# Shaping a minibinder against a Lactobacillaceae chemotaxis protein

A lone histidine sits among leucines, methionines and glutamates on a helical face of our target, a chemotaxis protein from Lactobacillaceae. We approach that face with a 94-residue minibinder. Every structure and every effect on binding described here comes from computational prediction, not measurement.

The target sequence: MAKFNPKQAQIYIQTLQNVLTNTEETAERVTPFFTKLDDAKQADKVSEIPTAEFAEIKAEFEDTVASYKQNADQLNAASAPIRLLGIHKSLTSAYQKYAEATALMADAVVVTSHTIDNDKYEKSESDQAIYLEKIHAAVSKIMTTSM

The starting binder: DPYARLLITYITLALPDIPRIRRRGGGAAAIERIIRILEEIIRVVEQFLARADANGDDDDDDDIDEIRYLLRQLQMLLEFYRRRRRREEEEERR

This is the structural model for those sequences.
């Protein structure tokens, strides 16, 4: 009984599903705001984004960070079955770093000066790619180990 | 099967990354990364379906049917990017 608990596994899988679903929905919601910012940045037209829209983009990024931090908290609190503990730790670590990378993007949008911090912007993009790949790998391992 | 819904969610999460990678226009590196993502997803899906088949879970299960549909879409997409990789490799050699 202590080694295998069907209810624990069921709750754990539901937690993963909730986190991944929220991750996908949050990403979809923020994408048009990121696209607007990035198109402007590539065209050297960030100054042409109205101040209200620039502030809105930053607010949407901050909401995204808040959602991802909640997901990270859910993963950290989750009770993974014993055979998944190592993989779950990898997932939780990668997800926390992914959330930090998105926070860096929000910080890159400087509303008071109406500018983008280029170093933060580029590091955020790089880190998001790295840690999203690690999230995918960890989830893949959880499924292949559990199936 | 408790993992069928999780697998559908995993596939759904991974698909939006492809447009994000393409947006950066990284050429051969971006295409290769997309191919790796698709290959890993397909591997996991095929392993799941083989296991479901062996256990007799595959009849009249809407989630299994959805997973088979998604597999076909993933395979078509993988072939699309493999063709694009071949074209870009040929263009670089010219």
């Amino acid at each position: 009984m202590a080694k295998f608990n069907p209810k624990q596994a069921q709750i754990y899988i539901q937690t993963l599903q909730n986190v991944l679903t929220n991750t996908e929905e949050t990403a979809e919601r923020v994408t048009p705001f990121f696209t607007k910012l990035d198109d402007a940045k590539q065209a050297d037209k960030v100054s042409e984004i109205p101040t209200a829209e620039f502030a809105e983009i930053k607010a949407e990024f901050e909401d995204t960070v808040a959602s991802y931090k909640q997901n990270a908290d859910q993963l950290n609190a989750a009770s993974a079955p014993i055979r998944l503990l190592g993989i779950h730790k990898s997932l939780t670590s990668a997800y926390q770093k992914y959330a930090e990378a998105t926070a860096l993007m929000a910080d890159a949008v400087v509303v008071t000066s109406h500018t983008i911090d280029n170093d933060k912007y580029e590091k955020s993009e790089s880190d998001q790619a790295i840690y999203l790949e690690k999230i995918h790998a960890a989830v893949s391992k959880i499924m292949t180990t559990s199936m | 099967d408790p993992y069928a819904r999780l697998l559908i969610t995993y596939i759904t999460l991974a698909l939006p990354d492809i447009p994000r990678i393409r947006r950066r226009g990284g050429g051969a590196a971006a295409i290769e990364r997309i191919i790796r993502i698709l290959e890993e997803i397909i591997r996991v899906v095929e392993q799941f379906l083989a296991r479901a088949d062996a256990n007799g879970d595959d009849d009249d299960d809407d989630d299994i049917d959805e997973i088979r549909y998604l597999l076909r879409q993933l395979q078509m997409l993988l072939e699309f990017y493999r063709r694009r990789r071949r074209r870009e490799e040929e263009e670089e050699r010219r």

Each variant is built on the best design so far, called the reference, and compared with it. Substitutions are always in the binder, and the residues they contact belong to the target.

## 1. Leu6→Met/Ala14→Thr

In the binder's first helix, Leu6 rests against Ile13, Leu16 and Met143, while Ala14 grazes His136. True or false: Leu6→Met/Ala14→Thr makes a weaker binder.

True, predicted binding weakens. The variant cannot be placed reliably on the target, so its contacts offer no explanation.

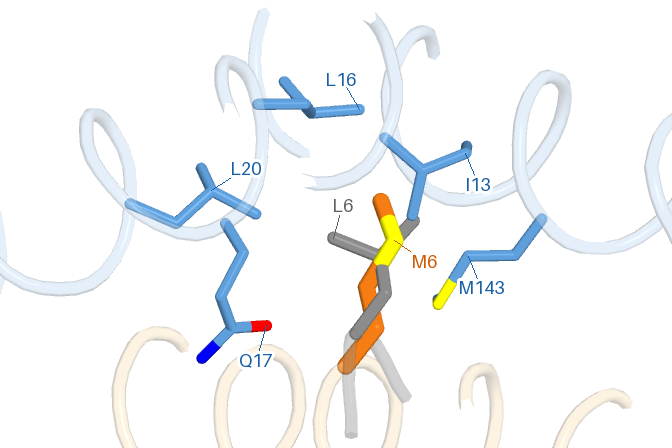
Leu6→Met, with the old side chain in gray, the new one in orange, and target Ile13, Leu16, Gln17, Leu20 and Met143 in blue. In every panel, a dashed line is a polar contact in that particular model; the text goes by what most predictions agree on, which may be fewer bonds.

## 2. Pro19→Ala

Pro19, in the first helix, makes no lasting contact with the target. How would you characterise the impact of Pro19→Ala on the bound state?

The modelled bound state is greatly stabilised, and this variant becomes the reference. Ala19 has no steady partner either, but binder Tyr3 gains a hydrogen bond to the Met143 backbone, and binder Tyr10 one to Ser140. Proline disrupts helical hydrogen bonding, so alanine may let the helix seat better.

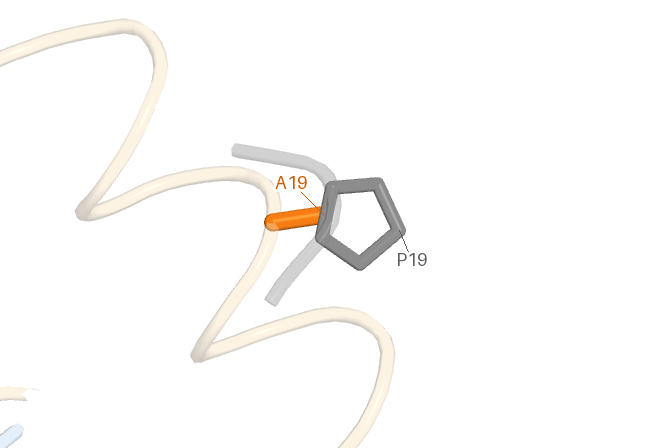
Pro19→Ala, with no target residue near enough to draw.

## 3. Tyr3→Asp/Leu6→Thr/Leu13→Phe

Binder Tyr3 covers Met143, Ser146 and Met147; Leu6 meets Ile13, Leu16, Gln17 and Met143; and Leu13 touches Leu20, Thr23, Glu24 and His136. Is binding enhanced by Tyr3→Asp/Leu6→Thr/Leu13→Phe?

No, predicted binding is sharply diminished. Asp3 keeps only Met147, Thr6 hydrogen-bonds to Gln17 but leaves Ile13 and Leu16, and Phe13 trades Glu24 for Ile135. Uncovering hydrophobic surface is a plausible cost, though no single substitution can be blamed.

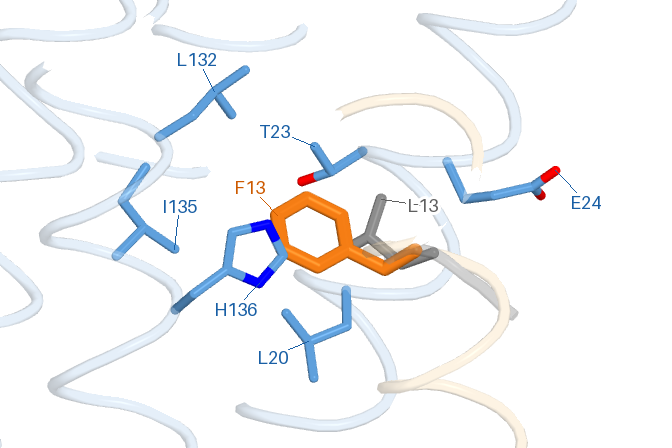
Leu13→Phe among target Leu20, Thr23, Glu24, Leu132, Ile135 and His136.

## 4. Arg33→Asn/Arg36→Glu

On the second helix, Arg33 and Arg36 both form salt bridges with Glu133, and Arg33 also lies against Ala129 and Ile130. Does Arg33→Asn/Arg36→Glu weaken or strengthen the binder's grip?

It weakens the predicted grip considerably. Neither new residue holds on to the target. Removing the positive charges and adding a negative one probably suits the acidic Glu133 poorly.

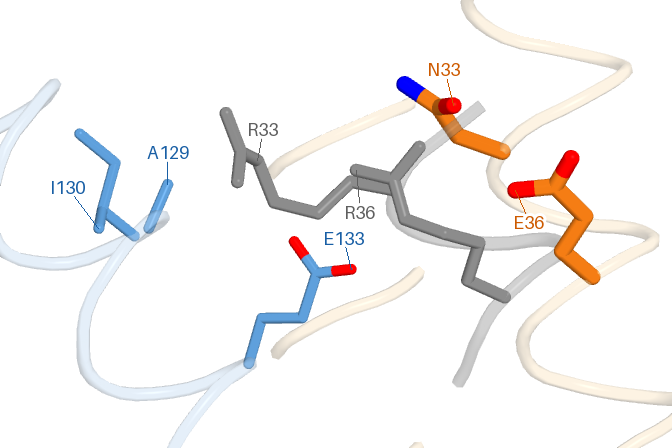
Arg33→Asn/Arg36→Glu opposite target Ala129, Ile130 and Glu133.

## 5. Thr9→Ala

Thr9, in the first helix, hydrogen-bonds to Gln17 and touches Leu20. Were the binder to carry Thr9→Ala, how would it fare?

It is predicted to be on par with the reference, which stays in place. Ala9 keeps Leu20, and binder Arg5 now meets Gln17, so the threonine's hydrogen bond seems dispensable.

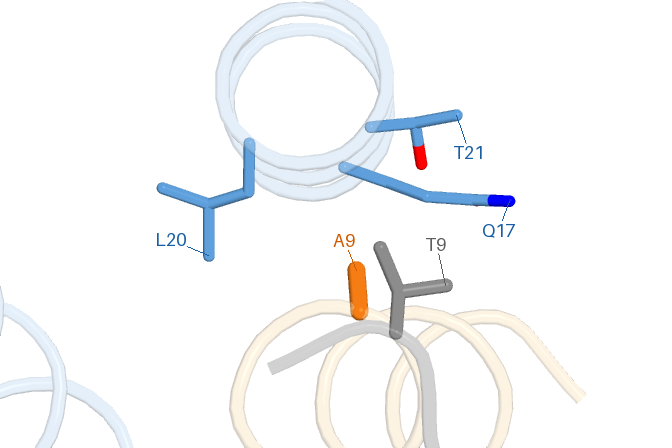
Thr9→Ala beside target Gln17, Leu20 and Thr21.

## 6. Thr9→Leu/Arg20→Lys/Arg33→Asp

Binder Thr9 contacts Gln17 and Leu20, Arg20 hydrogen-bonds to Tyr98, and Arg33 pairs with Glu133. True or false: Thr9→Leu/Arg20→Lys/Arg33→Asp makes a weaker binder.

True, it is predicted to be much weaker. Leu9 additionally reaches Thr21, but Lys20 only brushes Gln128 and Asp33 disengages. Reversing the charge beside Glu133 may contribute, although its effect is not isolated.

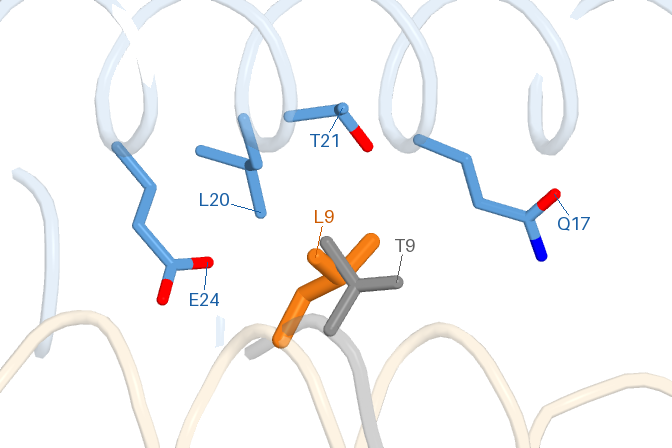
Thr9→Leu with target Gln17, Leu20, Thr21 and Glu24.

## 7. Leu7→Val/Arg24→Ser/Arg36→Lys

Binder Leu7 leans on Met143, Arg24 touches Glu125 and hydrogen-bonds to Gln128, and Arg36 pairs with Glu133. Is binding enhanced by Leu7→Val/Arg24→Ser/Arg36→Lys?

No, computed binding falls steeply. Val7 scarcely reaches Met143, and Ser24 and Lys36 find no steady partners. Each replacement is shorter, which suggests that reach matters even where charge is preserved.

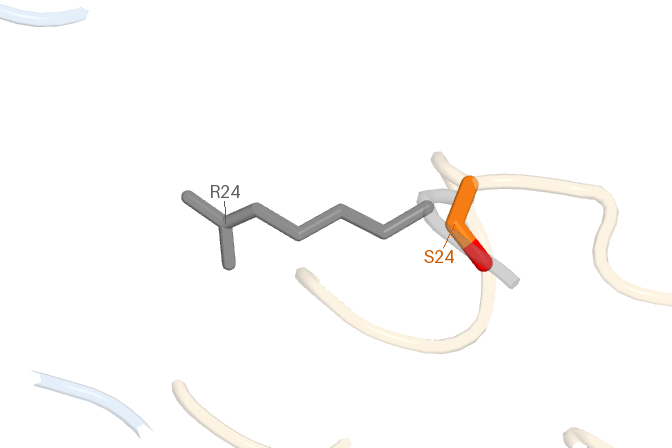
Arg24→Ser, with the old binder laid onto the new pose and no target residue near enough to draw.

## 8. Leu13→Ile/Asp17→Thr/Gln47→Leu

Binder Leu13 sits among Leu20, Thr23, Glu24 and His136. Asp17 touches Leu132 and hydrogen-bonds to His136, while Gln47, on the second helix, meets Met147. Would you say Leu13→Ile/Asp17→Thr/Gln47→Leu weakens or strengthens the grip?

It greatly weakens the modelled grip. Ile13 loses Thr23 and Glu24, and Thr17 loses the bond to the histidine. These central losses may outweigh the contact Leu47 adds with Thr144.

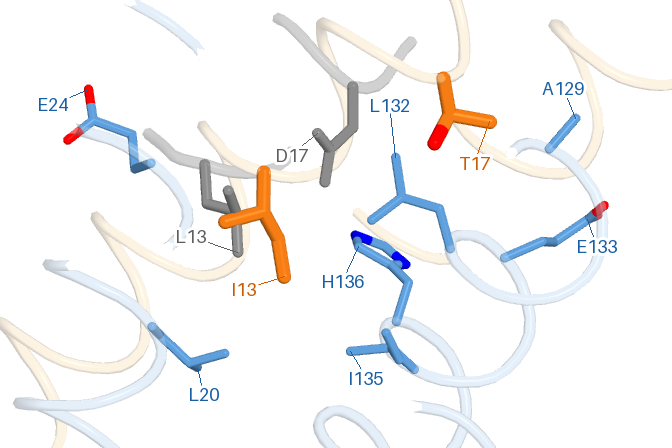
Leu13→Ile/Asp17→Thr near target Leu20, Glu24, Leu132 and His136.

## 9. Leu6→Phe/Ile21→Phe

Binder Leu6 nestles among Ile13, Leu16, Gln17 and Met143. Further along the same helix, Ile21 meets Ala129 and Leu132. How would a binder carrying Leu6→Phe/Ile21→Phe fare?

It is expected to fare far worse than the reference. Both rings retain those neighbours, and Phe6 adds Leu20, but binder Tyr10, Arg23 and Arg24 each lose some packing. The extra bulk may nudge the helix out of position.

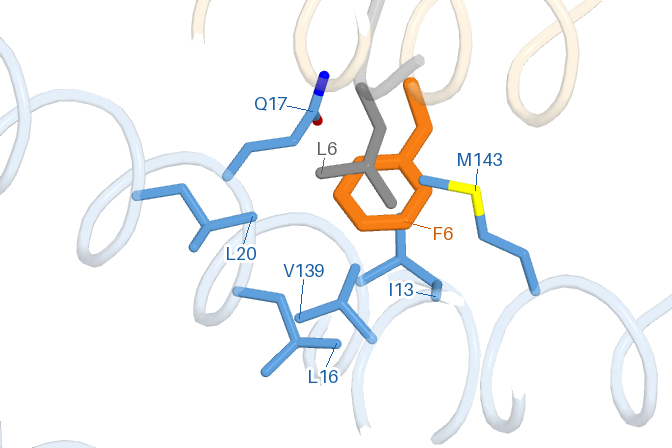
Leu6→Phe among target Ile13, Leu16, Gln17, Leu20, Val139 and Met143.

## 10. Thr12→Glu/Arg23→Ala/Arg33→Val

Binder Thr12 touches Glu24. Arg23 lies against Phe34 and Thr35 and forms salt bridges with Asp38 and Asp39, while Arg33 pairs with Glu133. True or false: Thr12→Glu/Arg23→Ala/Arg33→Val weakens binding.

True, and the predicted loss is large. Glu12 hardly meets Glu24, Ala23 loses contact, and Val33 touches Glu133 without a salt bridge. Together, the substitutions probably leave the binder less complementary to this acidic surface.

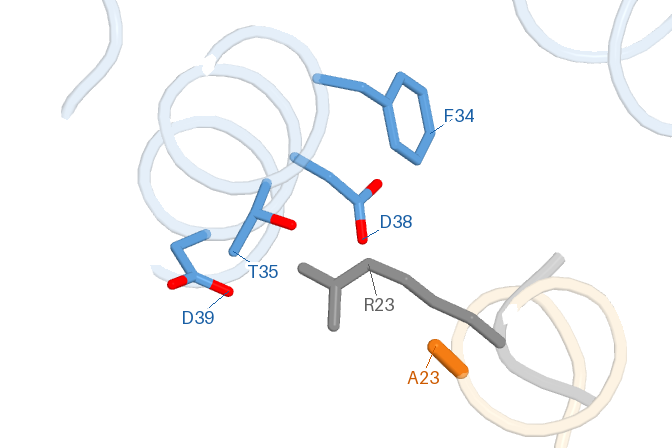
Arg23→Ala facing target Phe34, Thr35, Asp38 and Asp39.

## 11. Ile37→Leu

Ile37, on the second helix, rests against Glu133 and His136. What impact would you expect Ile37→Leu to have on the bound state?

The computed bound state is strongly destabilised. Leu37 keeps His136 but loses Glu133, and contacts shift along the first helix. The two side chains are isomers, so the fit here appears to depend on where the chain branches.

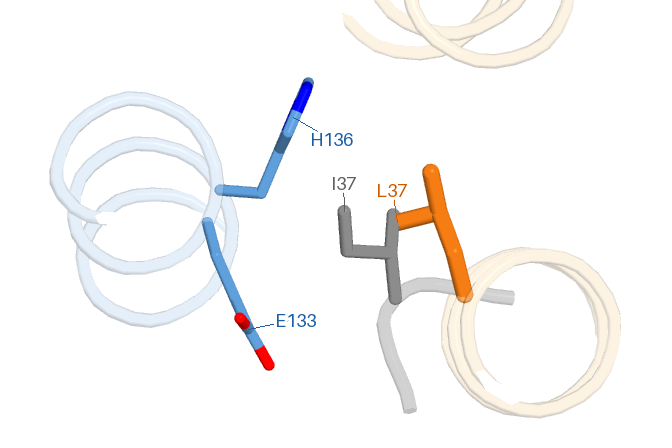
Ile37→Leu beside target Glu133 and His136.

## 12. Arg33→Val

Binder Arg33 stretches across Ala129 and Ile130 and forms its salt bridge with Glu133. Is binding enhanced by Arg33→Val alone?

No, predicted binding is greatly diminished. Val33 retains only packing against Glu133. With the substitution isolated, we can infer that this reference depends on the arginine's charge, its reach or both.

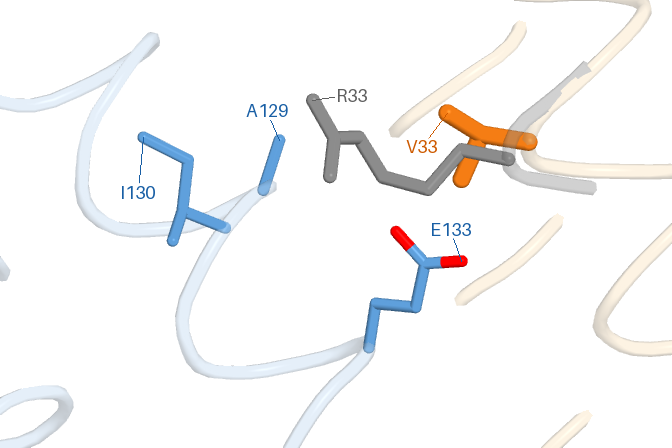
Arg33→Val opposite target Ala129, Ile130 and Glu133.

## 13. Pro16→Gly/Glu40→Ser

Pro16, in the first helix, has no steady partner, while Glu40, in the second, lies against Ser140. Does Pro16→Gly/Glu40→Ser weaken or strengthen the grip?

It strengthens the predicted grip, and both substitutions are carried forward. Gly16 skims Glu24, and Ser40 hydrogen-bonds to Ser140. Elsewhere, binder Arg20 gains a salt bridge with Glu24, while binder Ile21 leaves Ala129 and Leu132. Removing a proline and shortening a side chain may let the helices resettle, though their contributions cannot be separated.

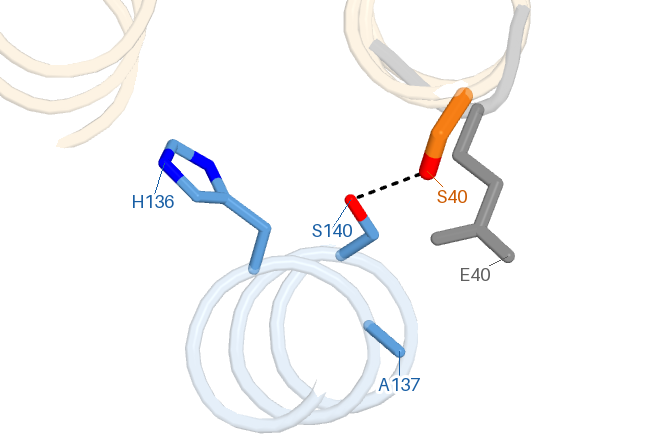
Glu40→Ser near target His136, Ala137 and Ser140.

## 14. Arg33→Val/Val44→Ala/Asp65→Val

In the new reference, Arg33 touches only Ala129. Val44 meets Ser140, Met143 and Thr144, and Asp65, on the third helix, has no lasting contact. Were the binder to carry Arg33→Val/Val44→Ala/Asp65→Val, how would it fare?

It is predicted to fare better, and it becomes the reference. Val33 grazes Ala129 and Glu133, Ala44 keeps Ser140, and Val65 stays unengaged. Binder Leu13 and Ile37 both regain His136, perhaps because smaller side chains permit a closer approach. Arg33 has no salt bridge left to lose, which may explain why valine is now tolerated, but the gain belongs to the whole set.

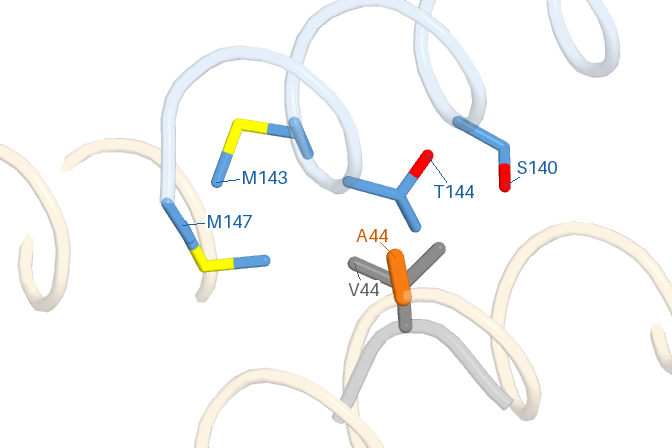
Val44→Ala with target Ser140, Met143, Thr144 and Met147.

## 15. Tyr10→Leu

Binder Tyr10 lies against His136, Val139 and Ser140 and hydrogen-bonds to the His136 backbone. How would a binder with Tyr10→Leu compare with the reference?

Its predicted binding is about the same, so tyrosine stays. Leu10 touches Leu20 and Val139, suggesting that hydrophobic packing can stand in for the ring and its hydrogen bond.

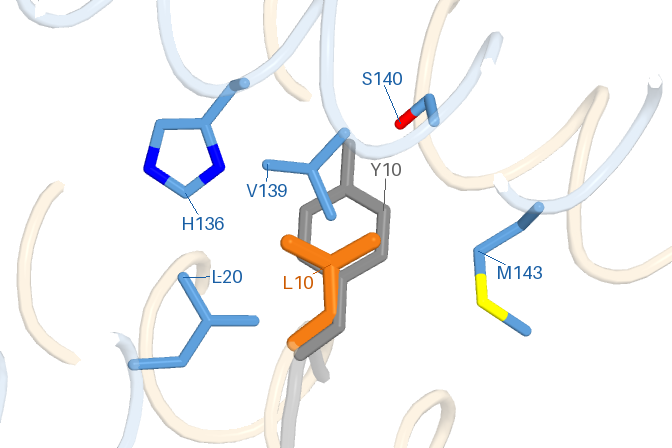
Tyr10→Leu among target Leu20, His136, Val139, Ser140 and Met143.

## What the target asks of a binder

The best design is variant 14, carrying Pro16→Gly/Pro19→Ala/Arg33→Val/Glu40→Ser/Val44→Ala/Asp65→Val. Its interface is confidently modelled, and it is predicted to bind far better than the starting binder.

Its sequence: DPYARLLITYITLALGDIARIRRRGGGAAAIEVIIRILESIIRAVEQFLARADANGDDDDDDDIVEIRYLLRQLQMLLEFYRRRRRREEEEERR

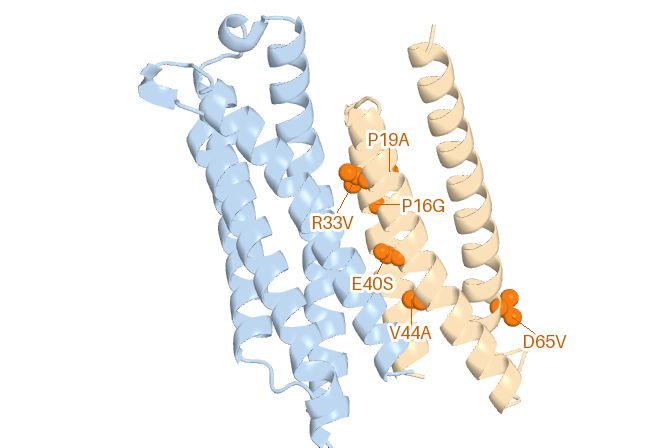
The final complex, with the target in pale blue, the binder in pale orange, and side chains that differ from the start as orange spheres.

The predictions favor a first helix without prolines at 16 and 19, with Tyr3, Leu6 and Leu7 covering the target's hydrophobic patch of Ile13, Leu16, Met143 and Met147. Binder Phe48 and Arg51 also cover Met147. Around target His136, they favor leucine at binder position 13, aspartate at 17 and isoleucine at 37. Small residues at 40 and 44 suit the surface near target Ser140, while position 9 tolerates alanine and position 10 leucine.

The target's acidic residues are best met by arginines: in the final model, binder Arg20 pairs with Glu24 and Glu28, Arg24 with Glu125, and Arg36 with Glu133. The predictions discourage removing an arginine engaged in a salt bridge, placing acids opposite target Glu133, swapping binder Ile37 for leucine, and crowding positions 6 and 21 with aromatic rings. Many of these preferences come from combined substitutions, so they are less certain for any one position.